# Tuning a minibinder against the nitrite reductase subunit NirD

The target was NirD, the small subunit of a bacterial nitrite reductase: MIQTIVPTQSNCETIQWISICTLEDIYPNTGVCAWVNGEQIAIFRVVGREDETNRNAINNNQVYAISNYDPFSQAYVLSRGLVGDRNGVLKVASPIYKQNFCLATGRCLDDETVSLPVFPVRVVDGQVEVGFASAA

The starting design was a minibinder of 65 residues: NYPYINMTLKEFLKVIKEEEMEYKLTEKPKHIEIYIKDPKGKYYAAFYDKKEDKIEAFTREIIVN

The site centred on a target strand running through V32, C33 and W35, with I20, C21 and V36 nearby. Binder strand 4 paired with it through backbone hydrogen bonds from R60, I62 and V64. Neighbouring target loops presented the positively charged R80 and a nonpolar patch around P95 and I96.

All structures and all shifts in binding described here were computed, and none was checked by experiment. Each mutant was made from the best design so far, called the reference, and compared with it.

## Strand 4 and the adjoining sheet

The first mutant combined K42→E + E61→W. Binder K42 had only grazed target D25, while E61 had rested against target C33. The result was a predicted loss, and the mutant could not be placed on the target with confidence. A new negative charge near target D25 may have been repelled, or tryptophan may have been too bulky for its place, but the two effects were not separated.

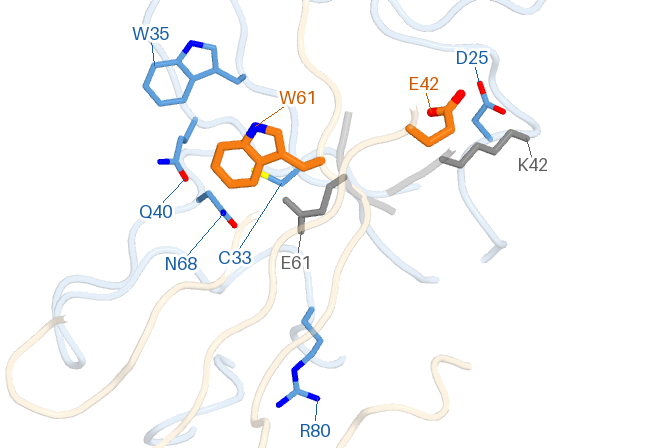
K42→E + E61→W near target D25, C33, W35 and R80, with old side chains in gray, new ones in orange and target residues in blue. Throughout, dashed lines are the polar contacts of just the one model drawn; the discussion ignores those that don't recur across predictions.

In F47→I + F58→M, binder F47 on strand 3 had lain against target P95 and I96, and F58 had made no lasting contact. This mutant was expected to be a stronger binder and became the reference. I47 kept both partners and also reached target V77 and R80, whereas M58 only brushed R80. The branched isoleucine may have fitted the patch better than a flat ring, although neither mutation was tested alone.

Contacts shifted elsewhere too. Binder H31 met target I96, binder E61 replaced E33 as the salt bridge partner of target R80, and binder N1 and Y2 let go of target Y27.

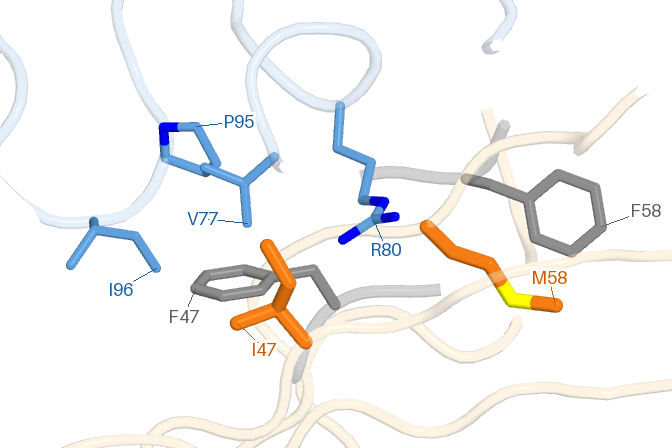
F47→I + F58→M with target V77, R80, P95 and I96.

Next came A57→Q + R60→W. Binder A57 had touched target R80, and R60 had formed a salt bridge with target D25 as well as pairing its backbone with target C33. A large predicted loss followed, with no reliable model of the complex. Tryptophan could not have kept the salt bridge, and glutamine may have crowded target R80, so either might have been responsible.

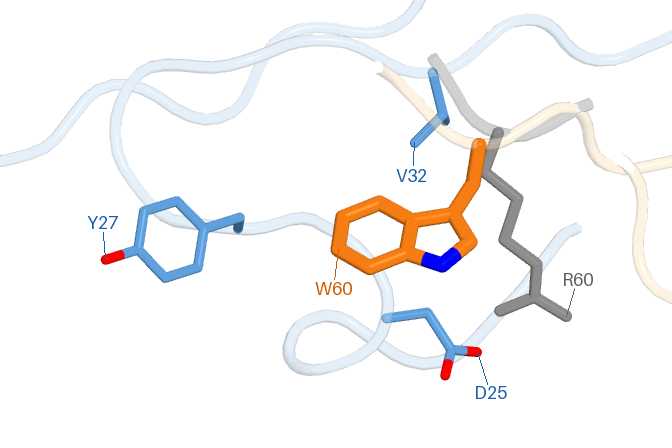
R60→W with target D25, Y27 and V32.

T59→D changed a binder threonine that had hydrogen-bonded to the backbone of target G31 and nestled against target S79 and R80. The mutant was expected to be a weaker binder, and its placement was uncertain. An acid beside an arginine looks attractive, but in these surroundings the pairing may not have repaid the cost of stripping water from a charged group.

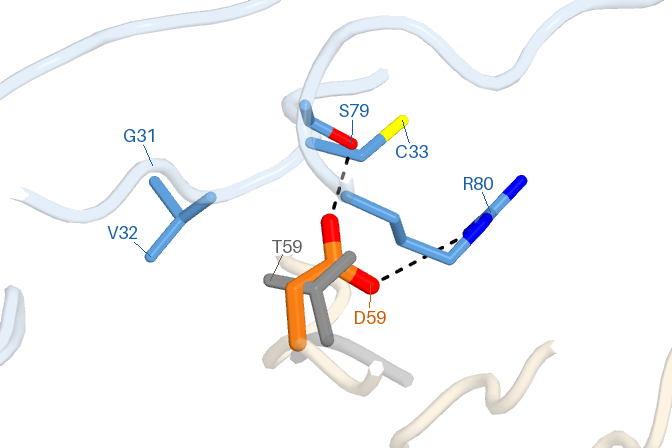
T59→D with target G31, C33, S79 and R80.

I62→R altered the middle of the paired strand, where binder I62 had sat among target I20, C21 and V32 and bonded through its backbone to target C33 and W35. The predicted loss was large, and no dependable bound arrangement emerged. Pushing a long, charged side chain into this nonpolar cluster probably disturbed both the packing and the strand pairing.

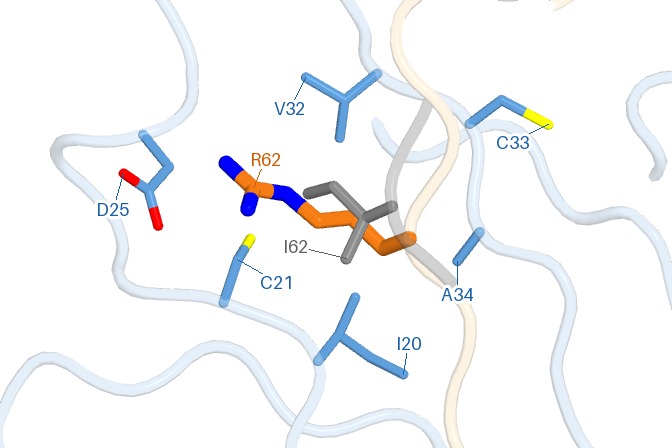
I62→R with target I20, C21, V32 and C33.

## The loop patch and the end of the paired strand

K30→L + M58→W replaced a binder loop lysine that had leaned on target Y97 and a methionine at the fringe of target R80. The pair gave a predicted loss. With no trustworthy complex to inspect, the contacts did not reveal which mutation was at fault.

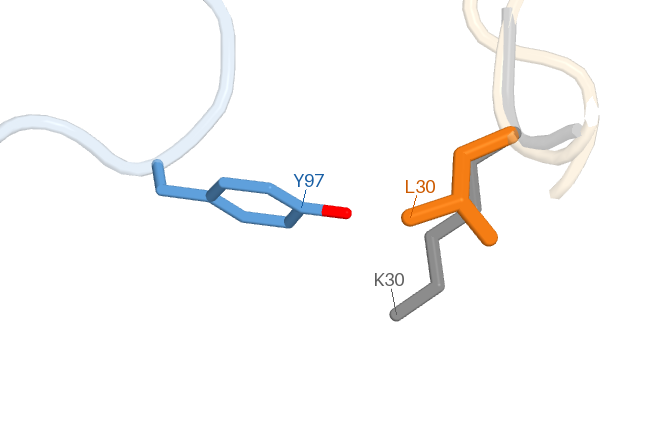
K30→L beside target Y97, with the mutant laid onto the earlier design's pose.

In H31→E + V64→E, binder H31 had touched target I96, while V64 had contacted target I20 and V36 and paired with the backbone of target W35. This mutant was expected to be a much weaker binder, and its position on the target was unresolved. Both mutations put a carboxylate against nonpolar side chains, a likely penalty at either place.

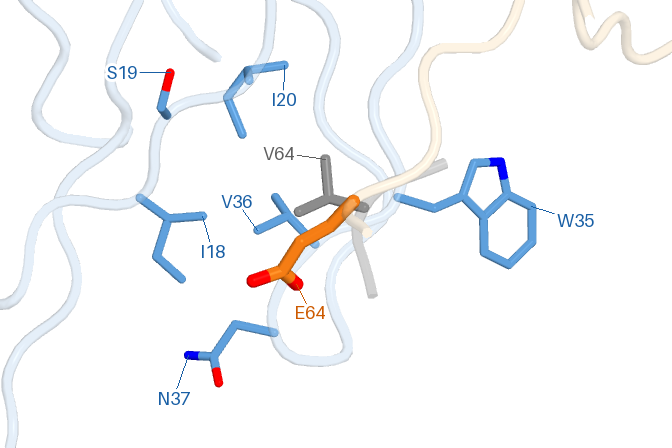
V64→E with target I18, I20, W35 and V36.

## Around target R80

T59→N + E61→Y changed two polar residues on binder strand 4. T59 had contacted target G31, S79 and R80. E61 had touched target C33, hydrogen-bonded to target W35 and formed a salt bridge with target R80. Predicted binding was essentially unchanged, so the reference stayed. N59 kept the bond to target G31 and added hydrogen bonds to S79 and R80, while Y61 retained only the contact with target C33. Gains at one position may have offset losses at the other.

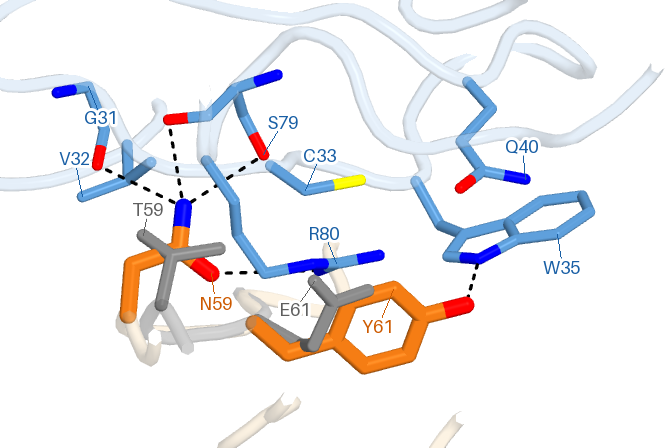
T59→N + E61→Y with target G31, C33, W35, S79 and R80.

E33→D shortened an acid on binder strand 2 that had only skimmed target A75 and V77. It brought a predicted gain and was carried forward. D33 formed a salt bridge with target R80, which also gained packing from binder A45 and a hydrogen bond from the backbone of A46, while giving up its bridge to binder E61. Since the charge was the same, the likely benefit was geometric: the shorter side chain seemed to hold the arginine closer to the binder's sheet.

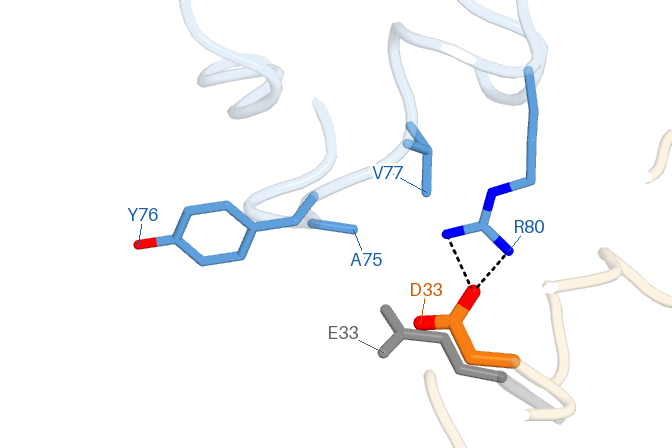
E33→D with target A75, Y76, V77 and R80.

T59→D was then made in this new reference, where the threonine had still bonded to the backbone of target G31 and touched S79 and R80. This time the predicted loss was large, again without a convincing complex. With binder D33 already engaging target R80 and binder E61 close by, a further acid may have been hard to accommodate.

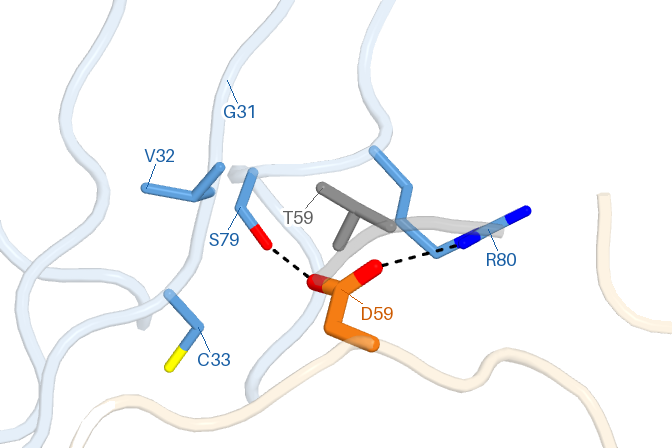
T59→D with target G31, V32, S79 and R80.

## Strand 2 and the binder's periphery

H31→F replaced the binder histidine that had rested on target I96. The mutant was expected to be a stronger binder and took over as the reference. F31 kept that contact and extended to target A75 and V77. A larger, nonpolar ring probably covered this hydrophobic patch better, which was consistent with the predicted loss for the earlier pair that put glutamate here.

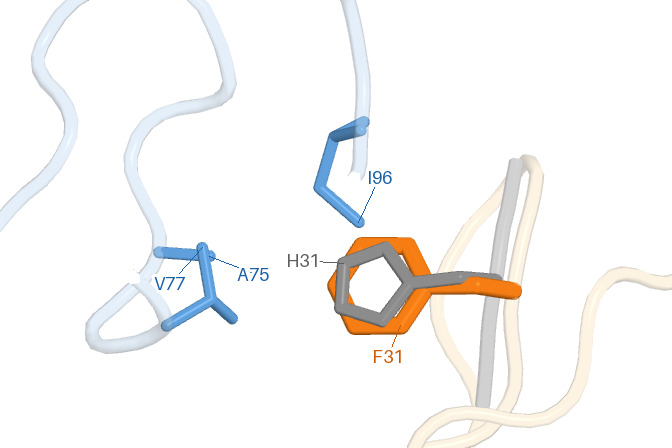
H31→F with target A75, V77 and I96.

In the preceding binder loop, K28→Y changed a lysine that had lacked a steady partner. The outcome was a predicted gain, and the mutation was kept. Y28 settled against target A75, and elsewhere binder Y35 came into contact with target W35. The new ring plausibly widened the covered surface at the edge of the patch.

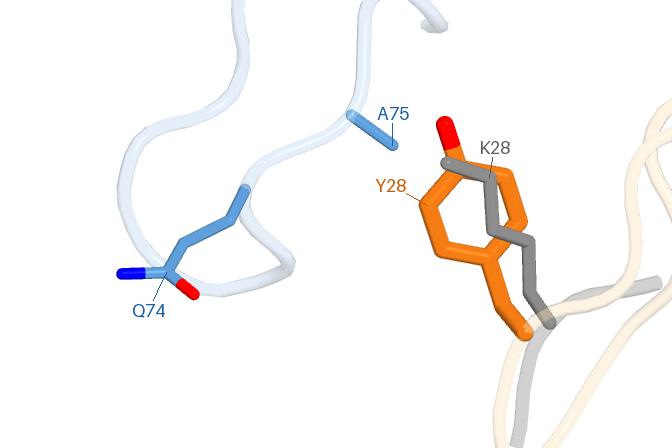
K28→Y with target Q74 and A75.

K51→E reversed the charge of a binder loop residue that had made no persistent contact with the target. Predicted binding stayed about level, and the mutation was not retained. E51 found no partner either, probably because it lay too far away for its charge to matter.

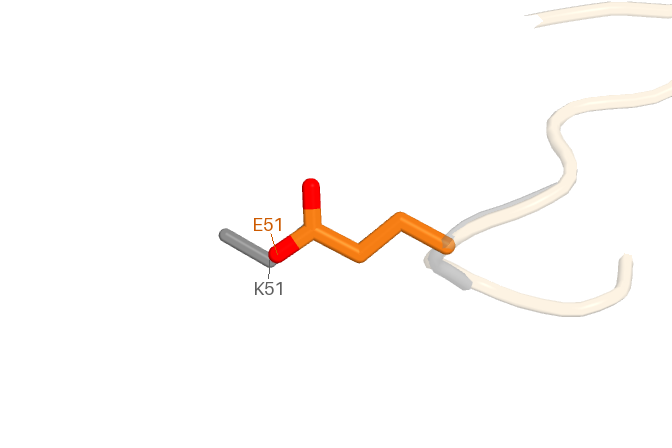
K51→E, with no target residue close enough to be drawn.

K24→R swapped one basic residue for another on binder strand 1, where the lysine had also been clear of the target. No appreciable change was predicted, and the reference kept K24. The arginine likewise stayed out of contact, which would explain the neutral result.

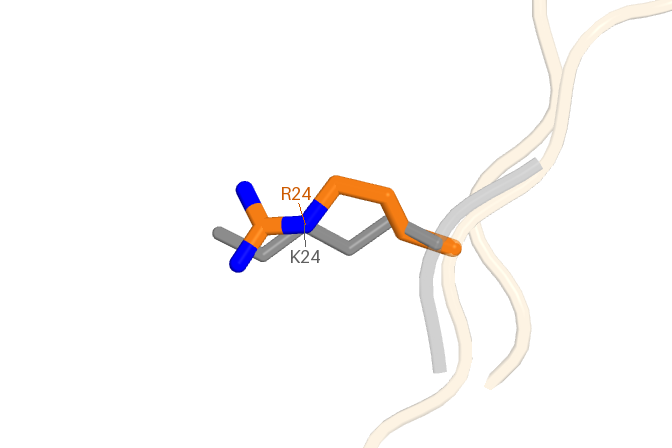
K24→R, with no target residue within drawing distance.

## The polar centre and its aromatic flanks

T59→D was tried in the reference that now carried F31 and Y28. Here binder T59 had touched only target R80, without its earlier hydrogen bond to target G31. Predicted binding was about the same, and the reference stood. D59 lay against target R80, formed a salt bridge with it, and hydrogen-bonded to target S79 and the backbone of C33. The threonine may have had less to lose by this stage, making a previously costly exchange an even one. A mutation's effect can depend on the design that receives it.

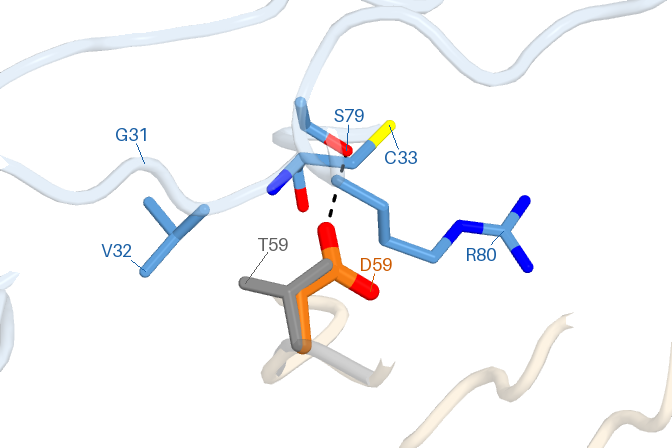
T59→D with target G31, C33, S79 and R80.

T59→D + E61→Q made the same change beside target R80 and also replaced binder E61, which had touched target C33 and hydrogen-bonded to target W35. Together they produced a predicted gain, and both entered the reference. D59 had packing and a salt bridge with target R80 and a hydrogen bond to S79, while Q61 preserved the glutamate's contacts.

Because T59→D alone had been neutral in the same reference, the difference pointed to E61→Q, at least in the presence of D59. The amide probably relieved repulsion between neighbouring acids while still bonding to target W35. Whether it would have helped beside threonine was not tested.

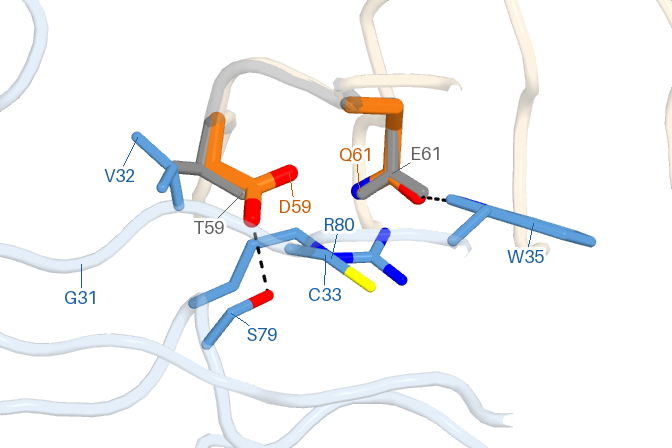
T59→D + E61→Q with target C33, W35, S79 and R80.

F31→G + Y35→E exchanged two aromatic residues on binder strand 2. F31 had covered target V77 and I96, and Y35 had lain against target W35. The mutant was expected to be a much weaker binder. Neither new residue held a steady contact, and a salt bridge gained between binder E56 and target K98 did not compensate. Lost nonpolar packing was the likely cause, though each ring's share was unknown.

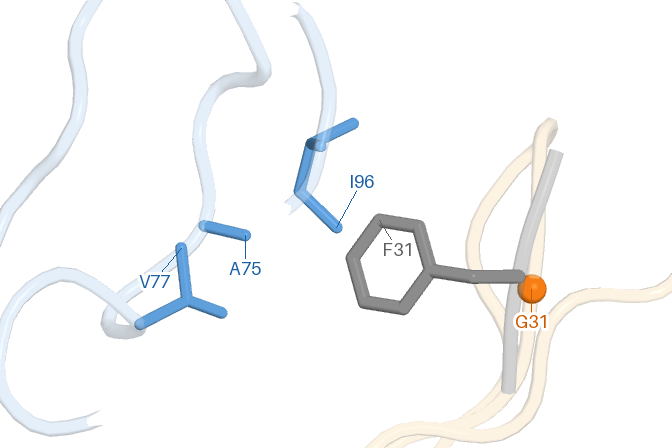
F31→G with target A75, V77 and I96.

In Y28→W + D59→I, binder Y28 had touched target A75, and D59 had made its polar bonds to target S79 and R80. A large loss was predicted, and the complex could not be modelled with confidence. Isoleucine's side chain could supply neither the hydrogen bond nor the salt bridge, although the larger ring at position 28 may also have fitted poorly.

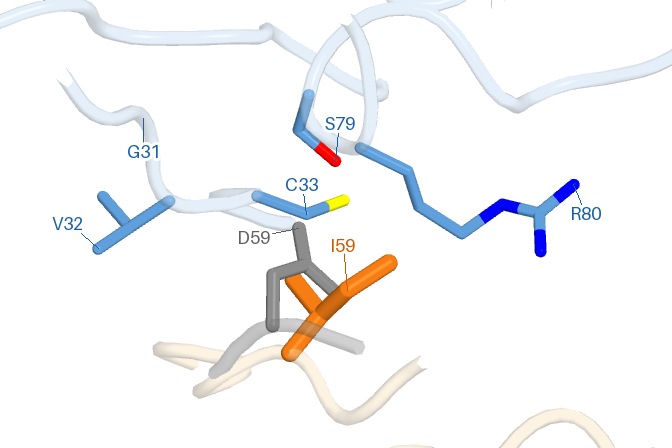
D59→I with target G31, C33, S79 and R80.

D59→P changed only that binder aspartate, the partner of target S79 and R80. It led to a large predicted loss and left the binding mode undetermined. Besides removing the polar contacts, proline lacks a backbone NH and restricts the chain's shape, so it probably distorted strand 4 just where the pairing began.

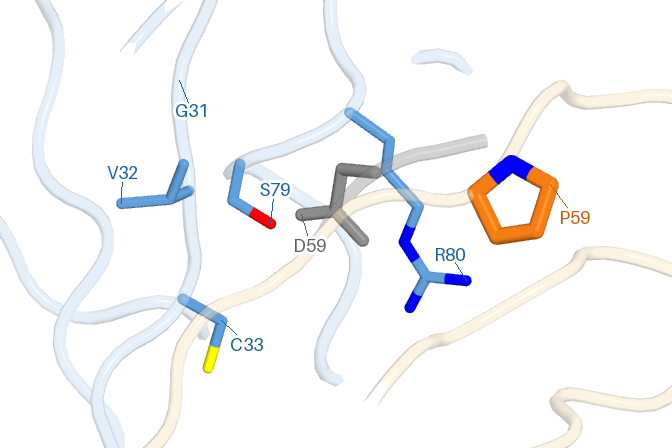
D59→P with target V32, C33, S79 and R80.

## The whole interface

The best design overall was the reference established by T59→D + E61→Q: NYPYINMTLKEFLKVIKEEEMEYKLTEYPKFIDIYIKDPKGKYYAAIYDKKEDKIEAMDRQIIVN

It differed from the start by K28→Y + H31→F + E33→D + F47→I + F58→M + T59→D + E61→Q and was expected to be a much stronger binder.

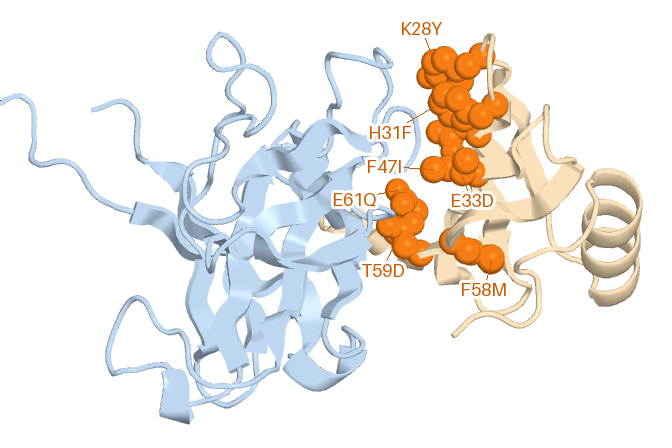
The whole final complex, with the target in pale blue, the binder in pale orange and the side chains that differ from the start as orange spheres.

Against NirD, the predictions favored a binder strand that paired with target C33 and W35 through the backbone of positions 60, 62 and 64. Branched nonpolar residues at 62 and 64 suited the surface around target I20, and arginine remained at 60. The hydrophobic patch of target A75, V77, P95 and I96 was best covered by binder F31 and Y28, together with I47, which arrived as part of a pair. Binder Y35 added an aromatic contact with target W35.

Around target R80, the predictions favored a short acid at binder position 33 and a small polar residue at 59. Aspartate at 59 was part of a gain only when a neutral glutamine occupied 61. They disfavored charges facing the nonpolar surfaces, most clearly at binder position 62, and proline at 59. Paired mutations also argued against stripping the rings from strand 2 or adding tryptophan along strand 4, while changes at the distant binder positions 24 and 51 made little predicted difference.